# Mutating a minibinder against an archaeal DNA repair methyltransferase

An arginine projects from a helix of the target, its positive charge set amid hydrophobic side chains. The protein is an archaeal methylated-DNA--protein-cysteine methyltransferase, and the binder has 67 residues.

Target sequence: MQGEHIHTYMTAIGMVSICSDGHSVTAVYLPCENLPAMEDREDDITSQASEEIDEYLSGRRKKFDVPVYQDGTEFQMDVWDAVCAIPYGKTATYGEIAETIGRPGASRAVGTACGLNRIPLIIPCHRVVPKDGTGNYAGGRALKIRLLTIEKEYR

Starting binder: RSLRKFLRLFFEMFLFYLKMFEEVAQDDDITEEEIIEDFIMFLENFYKFAEFFKKKLEEELEEEEKQ

Co-folded model of the target and the binder:
């Protein structure tokens, strides 16, 4: 996006690319996502994020320590903050997130904000589900199911 | 040096997706069209991973030739 850089890592889910502004993770690109035109450079942030993602995917990490930054509207940021509060191994519905941020009835808008999350895995939008079923996910519905299953197994 | 790590990740990725499709097969809410789309995405992901892995192996061989 702006004075950021990107580095790509092999992970248990495939090729994952991590964007950093030198201080925080600003994006995570899941396998098969189109990558932005950006300088390829590894730094301490992308390296830390890749290690934490590896630990998470193997069930050894339940909470991320790497700093993140994602800019958006006040509503979007409220949604992402509420999503980050969903504990490992638990889920929340879109309606529950809407209630948590003081916007009952805004479940559809919550879903849109979840879809705009540029830092999946670390900001755990896979933990937000519709009342019935699994819902959609940036990395595909099957990946969302797998992530939720891993979290149940290691809870 | 890092060859073992690459081999481990390669097999972990294979097992990850194998378990993923096993879970998809048991989920009644997933349509046949969605399964096809997921499988195509898996094939594309696997191809890119294998291509990257092949490049890493070639770089390791080049370094060994200079040793």

All structures and outcomes here come from a model and remain unverified by experiment.

That arginine is the target's R146, which shares a helical surface with R141, A142, L143, I145, T149 and I150. Nearby, the target's strands present M10 and M15, and its loops I13 and C32. The binder meets this site with two helices and their connecting loop. Each design is built on the running best and compared with it, and mutations carry forward only where stated.

## I to P at position 30

The binder's loop residue I30 rests against the target's I145. Proline here is predicted to weaken binding. The model cannot place this binder reliably, perhaps because proline restricts the loop's backbone.

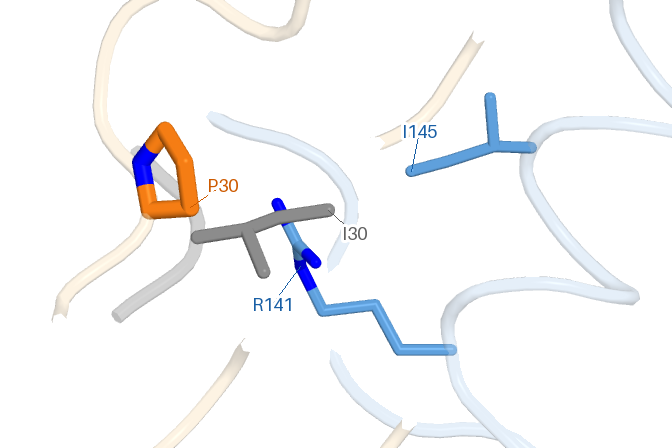
I to P at position 30 beside the target's R141 and I145, with the old side chain gray, the new one orange and target residues blue. Here and below, any dashes link polar atoms that lie close in one sampled model; the text follows the consensus of the predictions, so the two can differ.

## E to A at position 23

In the binder's first helix, E23 forms a salt bridge with the target's R146 and a hydrogen bond with T149. The alanine design underperforms in silico. It only grazes the target's I145, and losing both polar interactions is the likely cost.

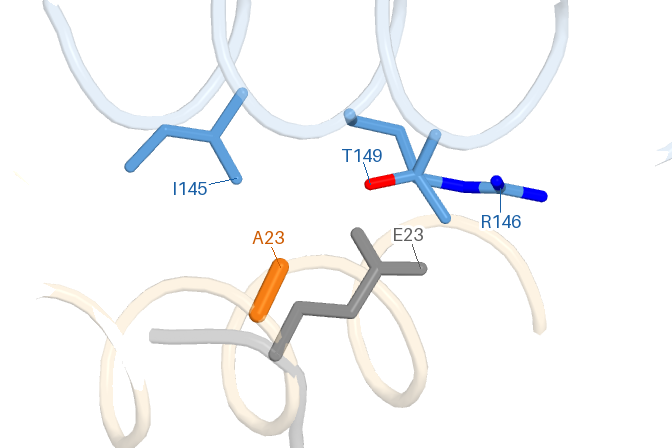
E to A at position 23, with the target's I145, R146 and T149.

## F to V at position 6, K to R at position 19, F to I at position 49

The binder's F6 touches the target's M10, K19 lies against the like-charged R146, and F49 covers M10, G14 and M15. Together these mutations are expected to reduce affinity. No reliable complex emerges. Shrinking both aromatics may strip cover from M10, though no mutation is tested alone.

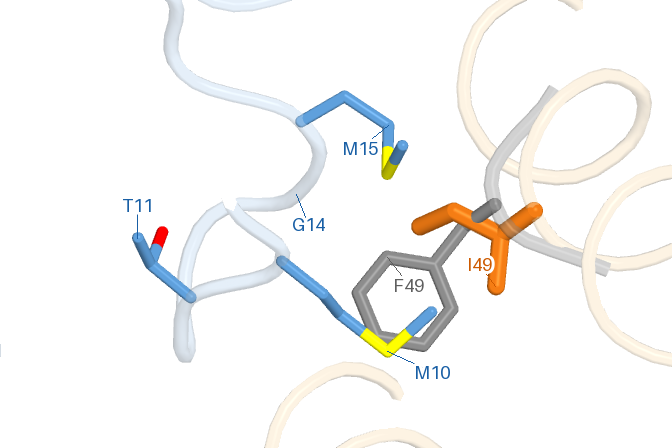
F to I at position 49, with the target's M10, T11, G14 and M15.

## E to K at position 44

E44, in the binder's second helix, only brushes the target's C32. Lysine is predicted to strengthen binding greatly, and this design becomes the running best.

K44 also just brushes C32. Elsewhere, the binder's F52 gains the target's T8 and E23 settles against R146, while a few contacts fade, including the hydrogen bond to T149. These shifts do not clearly explain so large a gain.

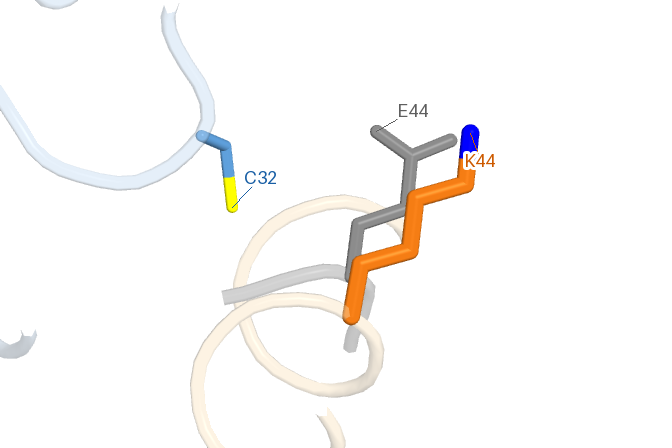
E to K at position 44, with the target's C32.

## F to M at position 16

F16, in the binder's first helix, nestles among the target's I13, L143, R146 and I150. With methionine, the design is expected to be a much weaker binder. M16 loses L143 but keeps the rest, suggesting that a flexible chain fills this hollow less well than a flat ring.

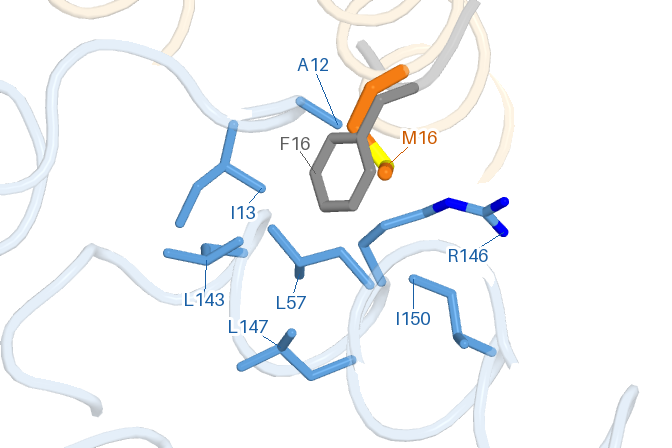
F to M at position 16, with target residues including I13, L143, R146 and I150.

## E to D at position 23, D to R at position 27, L to Q at position 57

The binder's E23 pairs with the target's R146 and touches T149, D27 leans on I145, and L57 has no lasting target contact. The combination outperforms in silico and becomes the running best.

D23 keeps the salt bridge and now touches I145. R27 stays on I145 and adds a hydrogen bond to the target's T134, while Q57 remains off the interface. The binder's D29 also gains a salt bridge to R141, and K19's charge no longer crowds R146. Better polar pairing probably helps, but the credit cannot be divided.

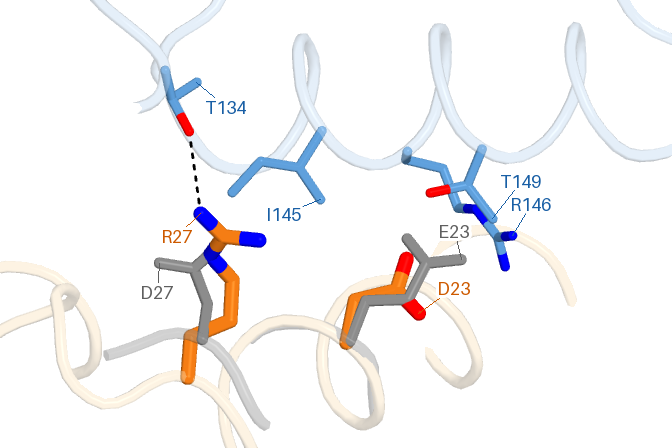
E to D at position 23 and D to R at position 27, with the target's T134, I145, R146 and T149.

## Y to M at position 17

The binder's Y17 lies against the target's I13 and hydrogen-bonds to its backbone. Methionine is expected to reduce affinity. Lacking the ring and hydroxyl, M17 holds no stable target contact, and gains by the binder's D38 and N45 apparently fail to compensate.

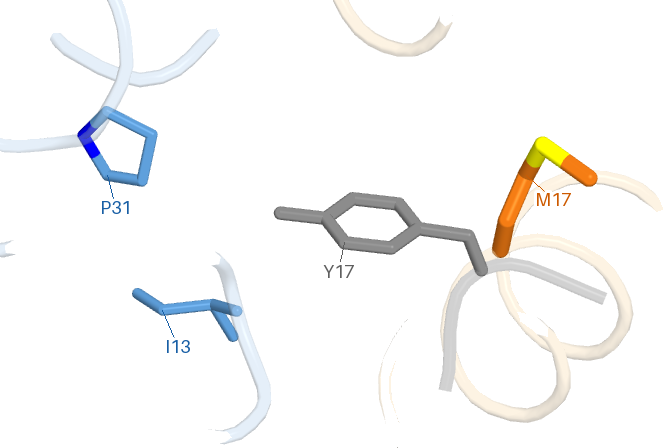
Y to M at position 17, with the target's I13 and P31.

## R to D at position 27, F to M at position 49, E to L at position 64

The binder's R27 engages the target's T134 and I145, F49 covers M10 and G14, and E64 sits off the interface. This design underperforms badly in silico. M49 adds M15, but D27 loses the T134 hydrogen bond and the binder's K19 again nears R146's charge. Those polar changes may contribute, although any of the mutations could be responsible.

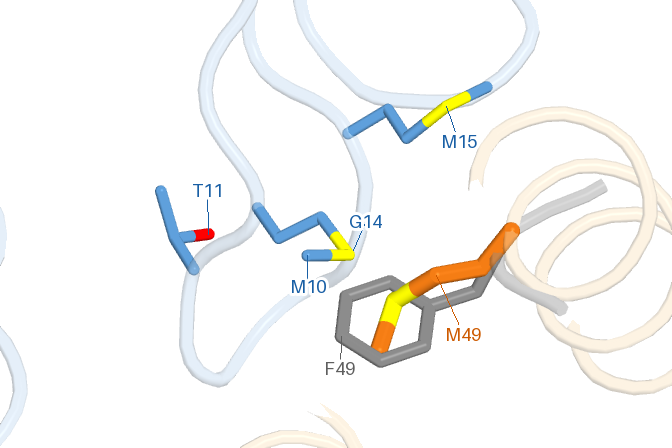
F to M at position 49, with the target's M10, T11, G14 and M15.

## M to W at position 20

In the binder's first helix, M20 fits against the target's A142, L143 and R146. Tryptophan is predicted to weaken binding sharply. W20 reaches only A142 and I145, while the binder's F16 loses I13 and I150 and Y17 loses its hydrogen bond. The bulky ring probably pushes the helix out of place.

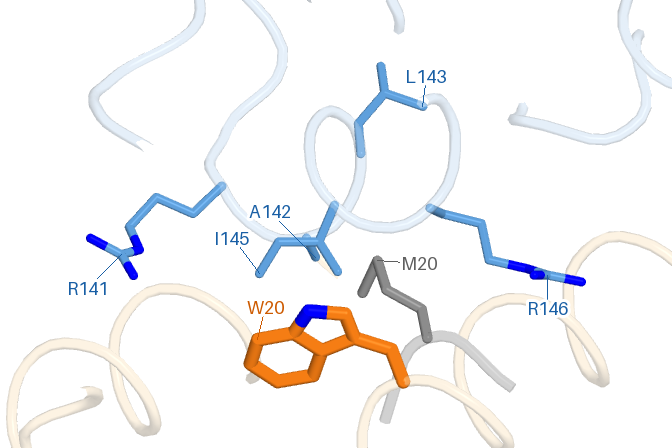
M to W at position 20, with the target's R141, A142, L143, I145 and R146.

## F to Y at position 16, I to A at position 30, K to L at position 44

The binder's F16 occupies the hollow by the target's L143, I30 touches R141 and I145, and K44 now rests on C32. A much weaker binder is expected from these mutations. L44 keeps C32, but Y16 loses L143, A30 loses its contacts, and the binder's D29 no longer pairs with R141. A hydroxyl in a greasy hollow and a poorly supported loop are both plausible causes.

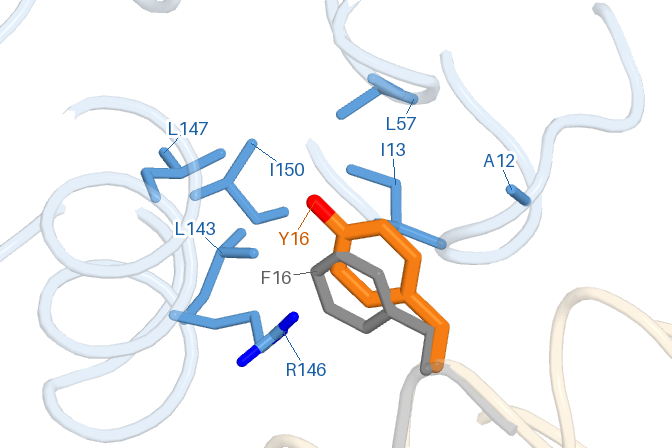
F to Y at position 16, with target residues including I13, L143, R146 and I150.

## E to K at position 34

E34, in the binder's second helix, forms a salt bridge with the target's R141. Reversing its charge is expected to reduce affinity severely. K34 hardly reaches R141, and the binder's D29 loses its bridge too, consistent with repulsion disrupting the whole charged cluster.

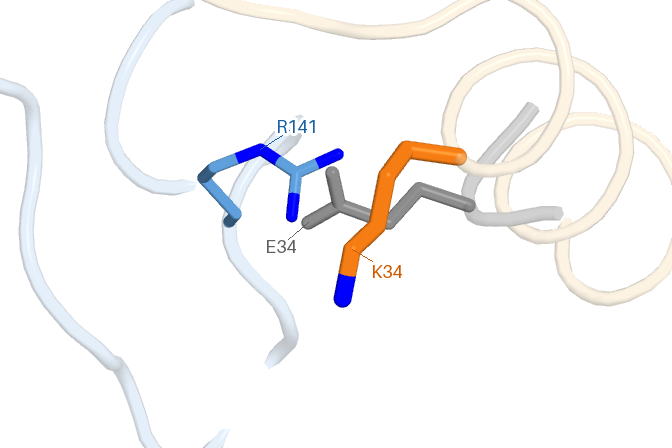
E to K at position 34, with the target's R141.

## E to A at position 12, K to G at position 19, F to M at position 49

The binder's E12 skims the target's A12, K19 lies along R146, and F49 covers M10 and G14. This set is predicted to weaken binding. Alanine still only skims the target, G19 nearly loses R146, and M49 adds M15. Glycine may destabilize the helix enough to outweigh the new contacts, but its effect is not isolated.

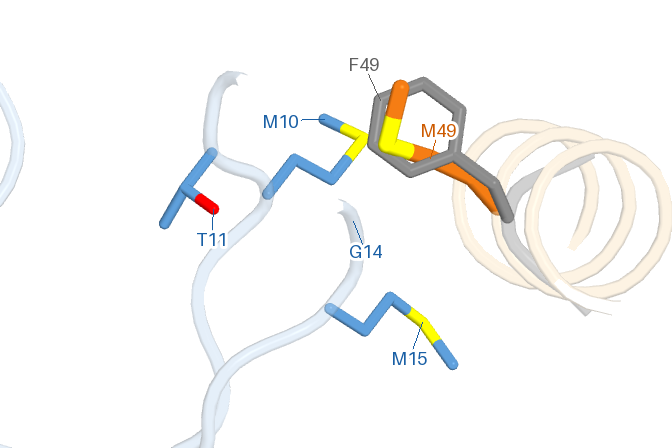
F to M at position 49, with the target's M10, T11, G14 and M15.

## R to V at position 27

The binder's R27 hydrogen-bonds to the target's T134 and touches I145. Valine underperforms in silico. It keeps I145 but, like aspartate earlier, misses T134, and the binder's K19 again approaches R146's charge. Arginine's long reach and polar tip therefore seem useful here.

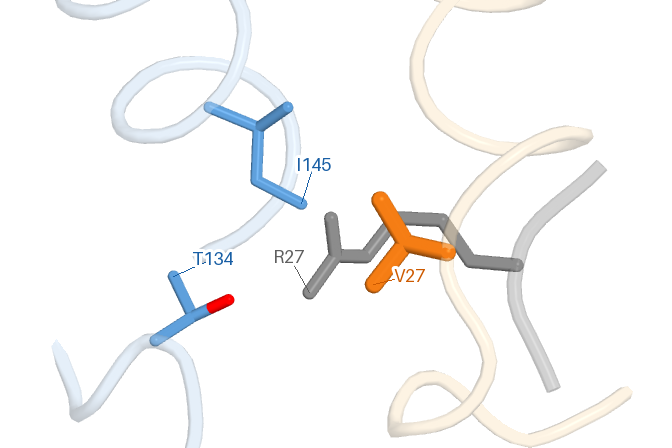
R to V at position 27, with the target's T134 and I145.

## M to F at position 13, M to D at position 20, F to M at position 49

The binder's M13 spans the target's A12, I13 and G14, M20 contacts A142, L143 and R146, and F49 covers M10 and G14. The result is expected to be a far weaker binder. F13 keeps the same partners and M49 adds M15, but D20 touches only T149, and the binder's Y17 leaves I13. A charge in methionine's hydrophobic seat is a likely contributor.

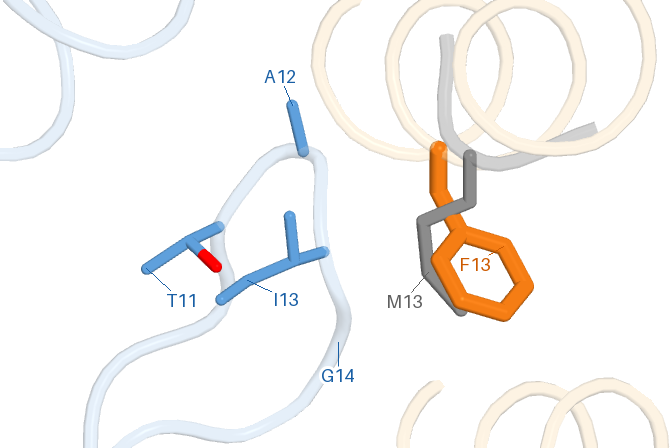
M to F at position 13, with the target's T11, A12, I13 and G14.

## V to I at position 24, N to Y at position 45, F to W at position 49

The binder's V24 touches the target's A142, N45 touches C32 and hydrogen-bonds to the I13 backbone, and F49 covers M10 and G14. These mutations are predicted to weaken binding substantially. I24 keeps A142, Y45 bonds to the T11 and G14 backbones instead, and W49 retains only M10. The binder's L9 loses M10 and T11, so the larger rings may be crowding this end of the interface.

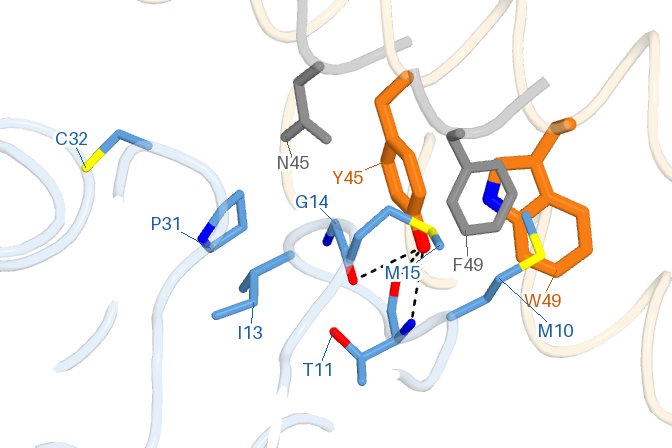
N to Y at position 45 and F to W at position 49, with target residues including M10, T11, I13 and G14.

## L to I at position 9, F to A at position 16, F to D at position 52

The binder's L9 touches the target's M10 and T11, F16 fills the hollow by L143, and F52 covers T8, M10 and M15. A steep drop in affinity is expected, and the model finds no dependable binding arrangement. Removing aromatic rings from separate hydrophobic patches is a plausible cause.

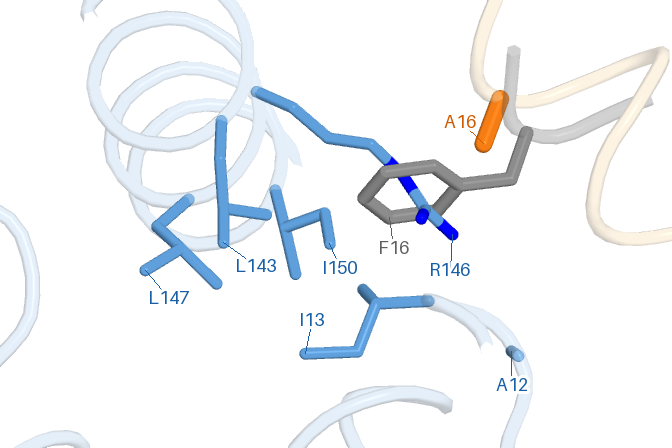
F to A at position 16, with target residues including I13, L143, R146 and I150.

## The overall best design

The best design carries E to D at position 23, D to R at position 27, E to K at position 44 and L to Q at position 57. It far outperforms the start in silico, and its interface is modelled with confidence.

Final binder: RSLRKFLRLFFEMFLFYLKMFEDVAQRDDITEEEIIEDFIMFLKNFYKFAEFFKKKQEEELEEEEKQ

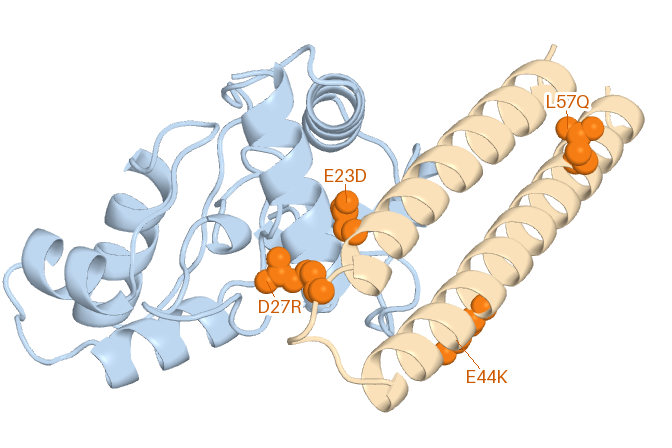
The final complex, with the target pale blue, the binder pale orange and side chains that differ from the start as orange spheres.

## What this target wants

The predictions favor a closely fitted hydrophobic center, with the binder's F16 and M20 against the target's L143 and R146, and Y17 bonded to the I13 backbone. The binder's L9, M13, F49, F52 and F53 cover the target's stretch from M10 to M15, although their individual contributions are untested.

Around that center, they favor acidic side chains at binder positions 23, 29 and 34, facing the target's R146 and R141. They also favor arginine at position 27 to reach T134, isoleucine at position 30 against I145, and lysine over glutamate at position 44 for reasons that remain unclear.

They disfavor replacing the phenylalanine at position 16, bulk or charge at position 20, proline at position 30 and a positive charge at position 34. Extra contacts alone are a poor guide, since several designs gain some and are still predicted to bind more weakly.